# Tuning a nanobody against a Bacteroidota inclusion body protein

The surface this nanobody covered was a stretch of beta strands and their neighboring loops on an inclusion body protein from Bacteroidota. It offered a mix of aromatic rings, polar and charged side chains, and backbone groups available for hydrogen bonding.

Target sequence: MPNKVINVNIVIDTSRLMNDIKNPSKDQNNPTGINHTYQYMVVSDGASISGQGTGDLSFQAKQGDVVRFYATSEYDNFDQPVIVYSLFKFGGDDVFLKPNFEFQAFPGHDTIVPSGFNPLSVKKVQQDFWFAQNTVNKKGTENYGLRFALYDTDLNLYGYFQWDPTIIAK

Starting nanobody: QVQLVEYGGGSVQAGGYLRLSCVASGSIDSNYVVGWYRQAPGKERELVASILGGDYTYYADSVKGRFTISRDNAKNTVYLQMNSLKPEDTAVYYCAAHNVIDDSDLYWGQGTQVTVSS

Predicted starting complex, target first:
């Protein structure tokens, strides 16, 4: 069976987070802990086992599969952008080869944007993409720590946050 | 640059208790996950408990309710309190740490033997 890339998209409910937590940590090394209700993790339905759209996710993966995590605000980072800056093993099995996910930018990736809406027209543009990547070592249950920064609409730092998602590779 | 030394291993009878210490030579702060692993003869090494800062702990199902991990930042030390010990807990126990920001491997201690007789 050929190895595959599993893409996991994380949407953070930044408006509720800012409403609930007024003075989060401004220390990158000591982020504010949050519960698992602000985060919506989505993977292709064919890979999902359970926890689709939640702060804990179970998905099908095998040794040699590559997992990528993307994160954005509920505004697609247009407003209140989030940047994941650490995704690391905290507990459980050694599901992934490395204890920390590797952060990558892929500059100049082609994408489509609208150029008109009546009729719909599109154009290709180039855009940088950012994600955290690791390779599956074995099936099992791993607890991660995930840390992200949140910025306001003016791009001023609002604070640093973390939670400990459970991810199950079956 | 982080060196870890385990203390507190030994032999006890089932139902007894031990407290392991992991002393770090370098500062271990909220950027470090510190874990206790164990390896019994003929078995793979397994993570039994870990701690990140003061906020988050993890326990393997086999030790929940019996083992407690804790941290003393002033002494740069992580403890594993092991209560209600069973013969199945017999293993070499290793302290390990990794920095969650830097892309570095785990730092490992030399291990300490725990033997639980029935």

Residues are numbered sequentially along each chain, with no antibody numbering scheme. All structures and binding effects described here were computed, and none was measured.

In the starting model, the binder's CDR1 loop met target N29 and R147, CDR2 gathered around target F90, and CDR3 ran past target Y85, S86, K89 and N100. Each round made one or more substitutions in the template, meaning the best design so far, and was compared with it.

## Round 1: H98->W

Binder H98, in CDR3, hydrogen-bonded to the backbone of target K89 and rested against target K89 and P99. Tryptophan gave a predicted gain and entered the template.

W98 kept those contacts, and its larger ring probably covered them more fully. Elsewhere, binder Y37 gained a hydrogen bond to target D94, while binder S30 and Y56 lost hydrogen bonds.

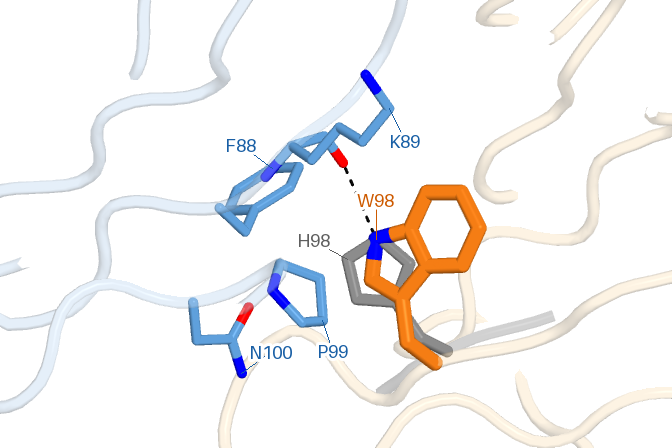
H98->W, with the old side chain in gray, the new one in orange, and target F88, K89, P99 and N100 in blue. In every panel, a dashed line is a polar contact in that particular model; the text follows the consensus of the predictions, so the two can differ.

## Round 2: N99->T

Binder N99 used its backbone to hydrogen-bond with target N100. Threonine ranked about level, so the template stayed.

The bond survived, as might be expected of a contact that needs no particular side chain. Binder N31 lost its hydrogen bonds to target N29 and R147 without an evident net cost.

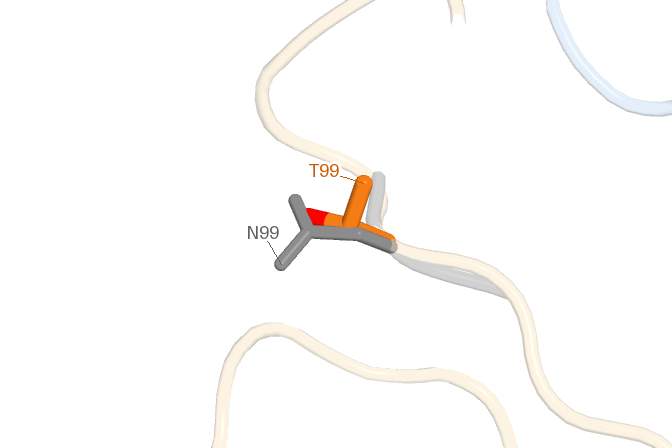
N99->T, with no target residue near enough to be drawn.

## Round 3: S50->N

In CDR2, binder S50 made a hydrogen bond to the backbone of target F90. Asparagine came out far behind in the prediction.

N50 still made that bond and now pressed against F90, but binder Y37 lost target D94 and binder Y58 lost its packing against target G92. The extra bulk may have nudged the surrounding interface apart.

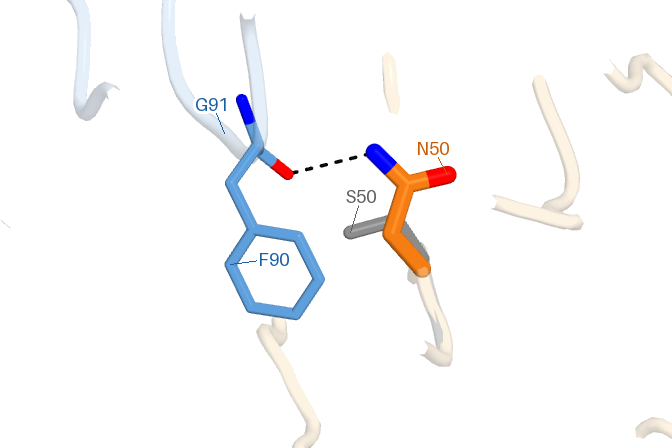
S50->N beside target F90 and G91.

## Round 4: I101->T

In the template, binder I101 only grazed target N29 and R147. The prediction was essentially unchanged with threonine, and isoleucine stayed.

T101 brushed target S86 and N100 instead. Neither side chain was firmly engaged, which may be why trading a hydrophobic group for a polar one mattered little.

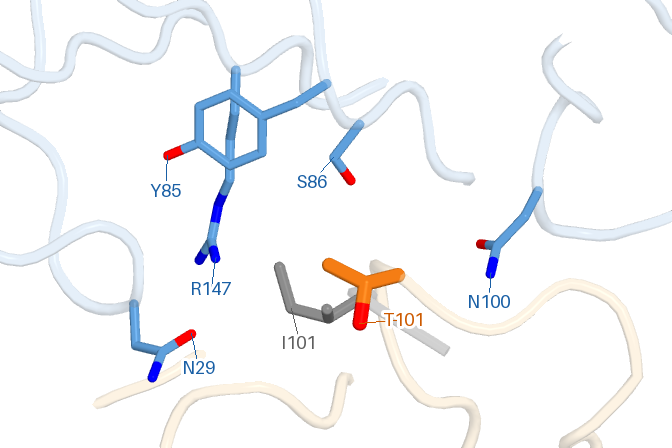
I101->T with target N29, Y85, S86, N100 and R147.

## Round 5: I51->K + Y58->T + D102->V

Binder I51 had only glancing contact with target F90. Binder Y58 lay across target F90, G91 and G92, hydrogen-bonding to the G92 backbone, and the backbone of binder D102 bonded to target N100. The combination brought a large predicted loss.

The variant could not be placed reliably on the target, so its contacts were unknown. Removing the tyrosine ring was one plausible cause, but the three effects could not be separated.

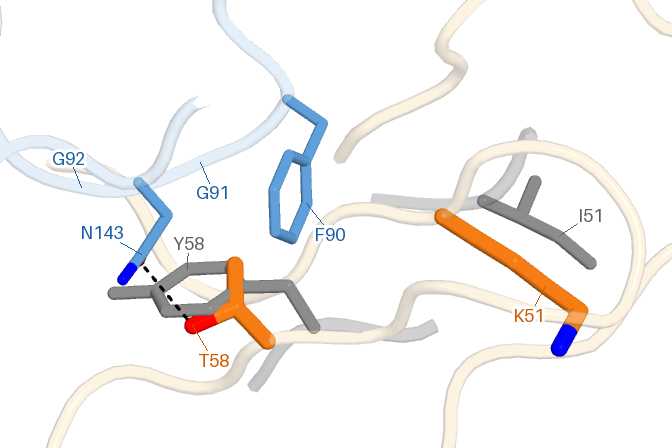
Y58->T and I51->K with target F90, G91, G92 and N143.

## Round 6: D103->N

Binder D103, in CDR3, had no consistent contact with the target. Asparagine ranked higher and was carried forward.

N103 settled against target E102. Aspartate and asparagine are nearly the same size, so the likely benefit was removing a negative charge that had discouraged an approach to the glutamate.

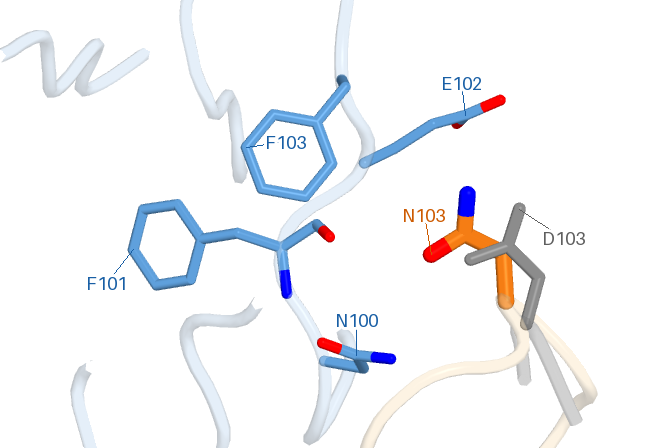
D103->N near target N100, F101, E102 and F103.

## Round 7: Y56->R

Binder Y56, in CDR2, leaned on target F90 and hydrogen-bonded to target D164. Arginine roughly tied with the template and was not adopted.

R56 stayed on F90, formed a salt bridge with D164 and hydrogen-bonded to target Q162. It also came close to the positive charge of target R147, and that repulsion may have offset the new attractions.

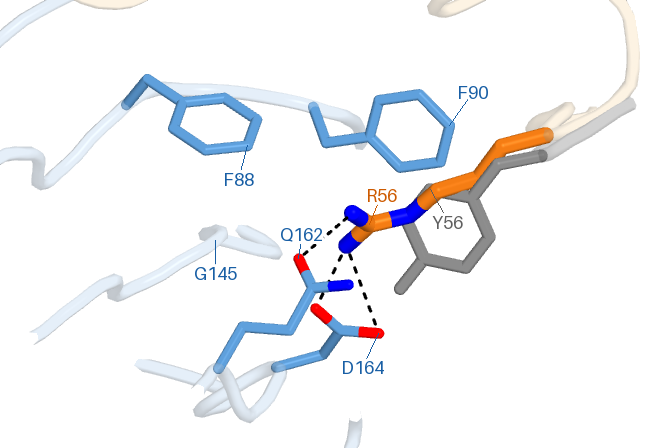
Y56->R among target F88, F90, Q162 and D164.

## Round 8: I28->F + W98->Y + N103->P

Binder I28, in CDR1, made no lasting target contact, whereas binder W98 engaged target K89 and P99, and binder N103 touched target E102. This variant was far inferior by the score.

No dependable binding arrangement emerged. Tyrosine may have fitted poorly in place of tryptophan, or proline may have distorted CDR3, but no single substitution could be blamed.

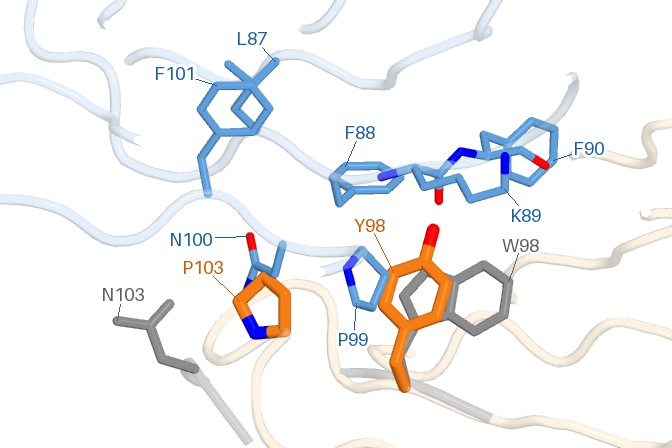
N103->P and W98->Y, overlaid on the earlier design's pose, with target residues including K89, P99, N100 and F101.

## Round 9: V100->P

Binder V100 sat against target F88, with its backbone hydrogen-bonded to target S86. Proline was expected to reduce affinity.

P100 retained both contacts and also reached target R147, while binder N31 lost its hydrogen bond to target N29. The local contacts did not explain the loss, though proline's rigid ring may have strained the loop.

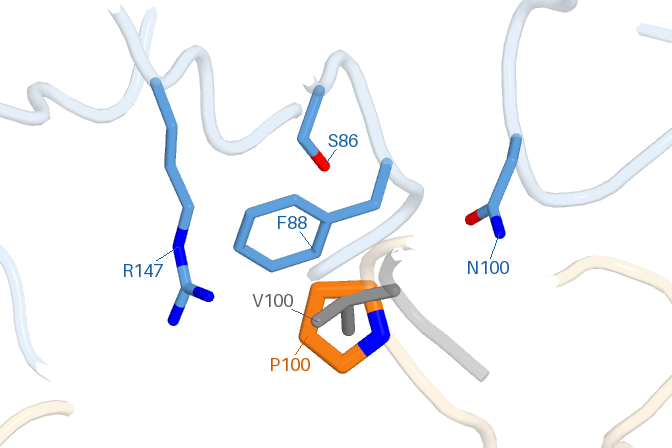
V100->P beside target S86, F88, N100 and R147.

## Round 10: S50->V

This substitution returned to binder S50 and its hydrogen bond with the backbone of target F90. Valine ranked far lower than the template.

V50 touched F90, but its side chain could not make the bond. Since asparagine had kept the bond and still fared badly, the position seemed to need both small size and a polar group.

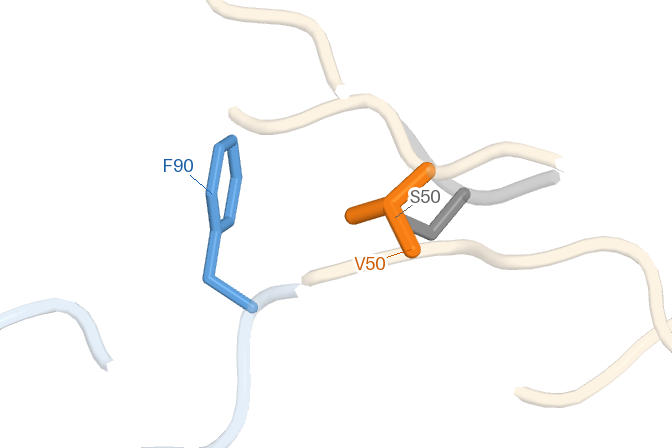
S50->V next to target F90.

## Round 11: V100->M

Methionine replaced binder V100, the CDR3 residue that contacted target S86 and F88. The result was a large predicted loss.

The model gave no trustworthy placement from which to read contacts. One possibility is that a long, flexible side chain did not fit where compact valine had.

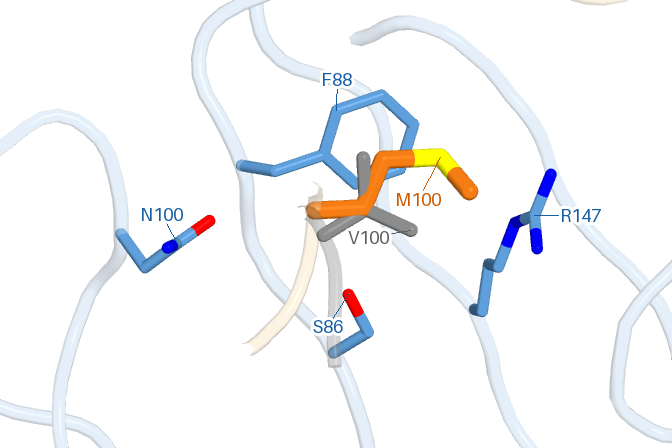
V100->M with target S86, F88, N100 and R147.

## Round 12: L52->Y

Binder L52, in CDR2, nestled against the rings of target F88 and F90. Tyrosine came out behind in the prediction.

Y52 kept F88 and added a hydrogen bond to target R147, but gave up F90. Binder Y56 gained contact with target Q162 yet lost its bond to target D164, and binder Y58 lost its bond to target G92. The larger ring apparently unsettled CDR2.

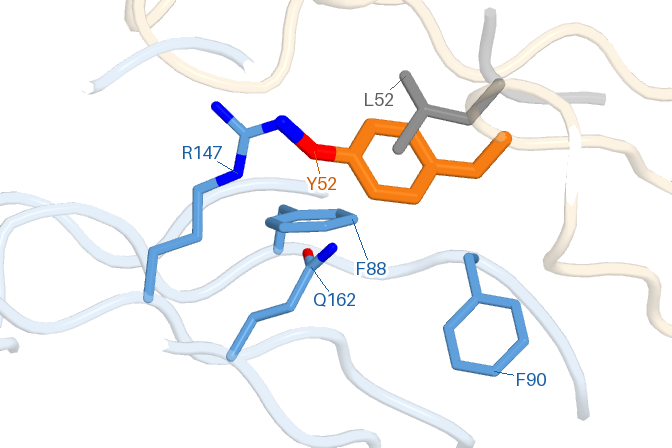
L52->Y among target F88, F90, R147 and Q162.

## Round 13: N31->D + I51->V + L52->V

Binder N31 touched and hydrogen-bonded to target N29, binder I51 skimmed target F90, and binder L52 spanned target F88 and F90. Together the substitutions made little predicted difference and were not kept.

D31 stayed against N29 without the bond, V51 had no stable contact, and V52 reached only F88. Polar links to target D94, K138 and D164 also disappeared. New contacts may have compensated: binder S30 bonded to target N30, and binder Y56 met target Q162 and W163.

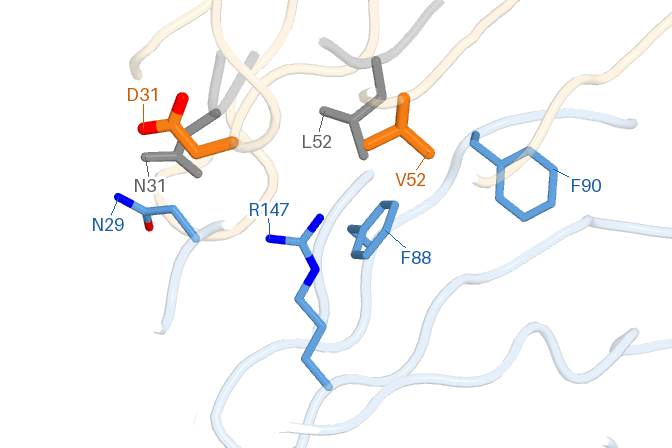
L52->V and N31->D with target N29, F88, F90 and R147.

## Round 14: W98->F

Binder W98 covered target K89 and P99 and hydrogen-bonded to the K89 backbone. With phenylalanine, the design ranked lower.

F98 touched target F88, K89, P99 and N100 but made no hydrogen bond, and binder Y37 and Y56 lost their bonds to target D94 and D164. Alongside round 1, this suggested that tryptophan's advantage lay in combining a broad ring with an NH donor.

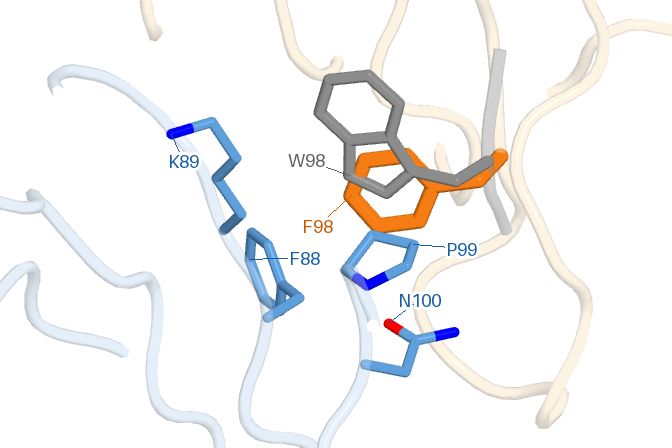
W98->F beside target F88, K89, P99 and N100.

## Round 15: N31->Q + Y56->K + D102->T

Binder N31 hydrogen-bonded to target N29, binder Y56 contacted target F90 and D164, and binder D102 held target N100 through its backbone. The trio came out ahead in the prediction and became the template.

Q31 hydrogen-bonded to both the N29 backbone and target R147. K56 stayed on F90 and formed a salt bridge with D164, while T102 preserved the backbone bond. Glutamine's longer reach and lysine's complementary charge could both have helped, but no substitution was tested alone.

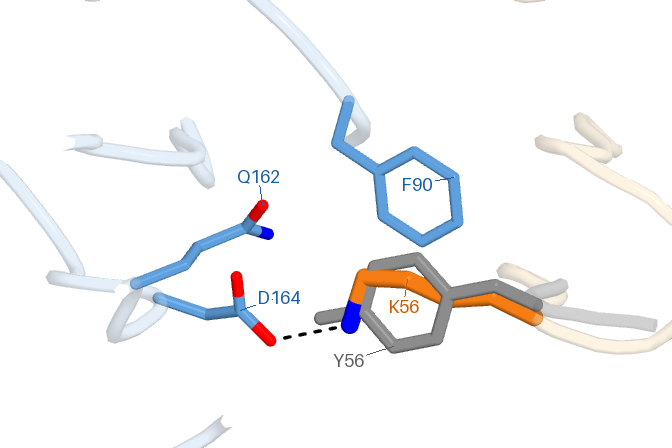
Y56->K with target F90, Q162 and D164.

## Round 16: T102->F

The newly installed binder T102 contacted the target only through its backbone bond to N100. Phenylalanine was expected to enhance affinity and joined the template.

F102 traded that bond for packing against target V84, Y85, S86, L87, F101, F103 and A132. Burying a ring in this largely hydrophobic patch probably drove the gain. Its neighbors engaged as well: binder N103 hydrogen-bonded to the backbones of target F101 and F103, and the backbone of binder S104 bonded to target N100.

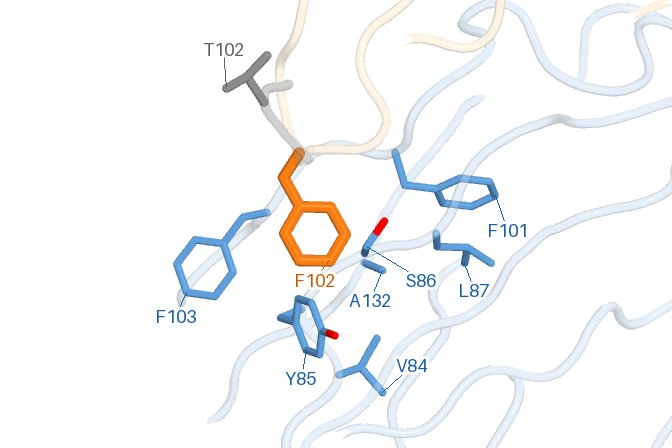
T102->F, with the old binder overlaid on the new pose, among target V84, Y85, S86, L87, F101, F103 and A132.

## Round 17: Y58->V

Binder Y58 stretched over target F90, G91 and G92 and hydrogen-bonded to the G92 backbone. By the score, valine was far inferior.

V58 still touched F90 and G91 but lost G92 entirely. Glycines leave the backbone exposed, and a flat ring tipped with a hydroxyl likely suited that surface much better than a short, branched side chain.

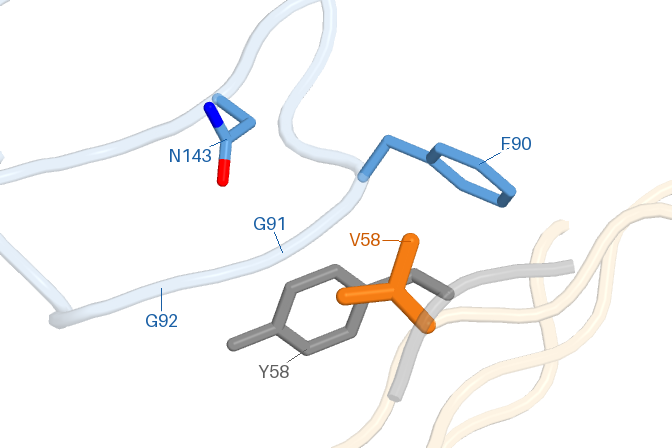
Y58->V beside target F90, G91, G92 and N143.

## Round 18: Y58->F + F102->H + N103->L

Binder Y58 covered target F90 through G92, binder F102 occupied the hydrophobic patch, and binder N103 ran along target F101 through F103. Changing all three produced a predicted loss.

F58 kept the packing without the hydrogen bond. H102 left the patch and made only a backbone bond to target N100, while L103 touched target E102 but lost both hydrogen bonds. Any of these losses could have contributed, and a new salt bridge between binder D105 and target K98 evidently did not make up for them.

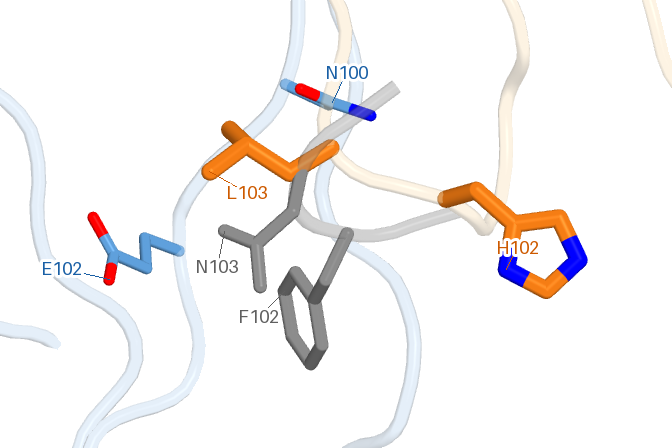
F102->H and N103->L, with the old binder overlaid on the new pose, near target N100 and E102.

## The final design

The best design was the template from round 16. It differed from the start by N31->Q + Y56->K + H98->W + D102->F + D103->N, ranked far higher than the starting nanobody, and had a confidently predicted interface.

Final nanobody: QVQLVEYGGGSVQAGGYLRLSCVASGSIDSQYVVGWYRQAPGKERELVASILGGDKTYYADSVKGRFTISRDNAKNTVYLQMNSLKPEDTAVYYCAAWNVIFNSDLYWGQGTQVTVSS

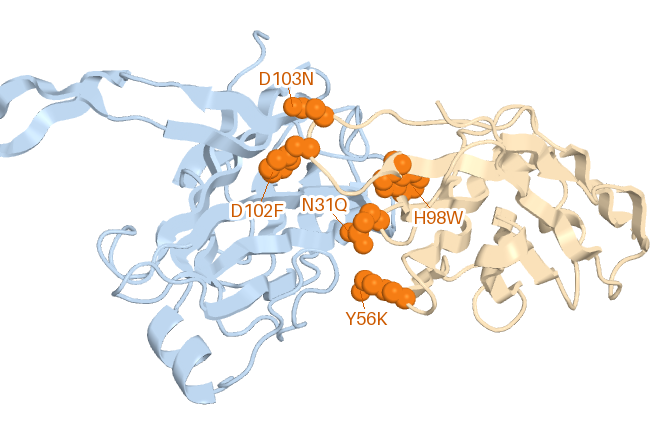
The whole final complex, with the target in pale blue, the binder in pale orange, and side chains that differ from the start as orange spheres.

## What this target wants from a binder

The predictions favored three aromatic anchors on the binder: tyrosine at 58 over target F90 through G92, tryptophan at 98 against target K89 and P99, and phenylalanine at 102 in the patch around target L87 and F101. Between them, they preferred a close fit, with a small, hydrogen-bonding serine at binder position 50, a compact valine at 100 and an aliphatic residue such as leucine at 52.

Around the edges, neutral asparagine at binder position 103 was favored over aspartate beside target E102. Glutamine at 31 and lysine at 56, the latter facing target D164, were supported only as part of a combination. Binder positions 99 and 101 each tolerated threonine.

The predictions argued against enlarging binder S50 or L52, shrinking Y58 or W98, and putting proline or methionine at 100. At several of these sites, a replacement added a contact and still ranked lower, so a new interaction is best judged together with whatever it disturbs nearby.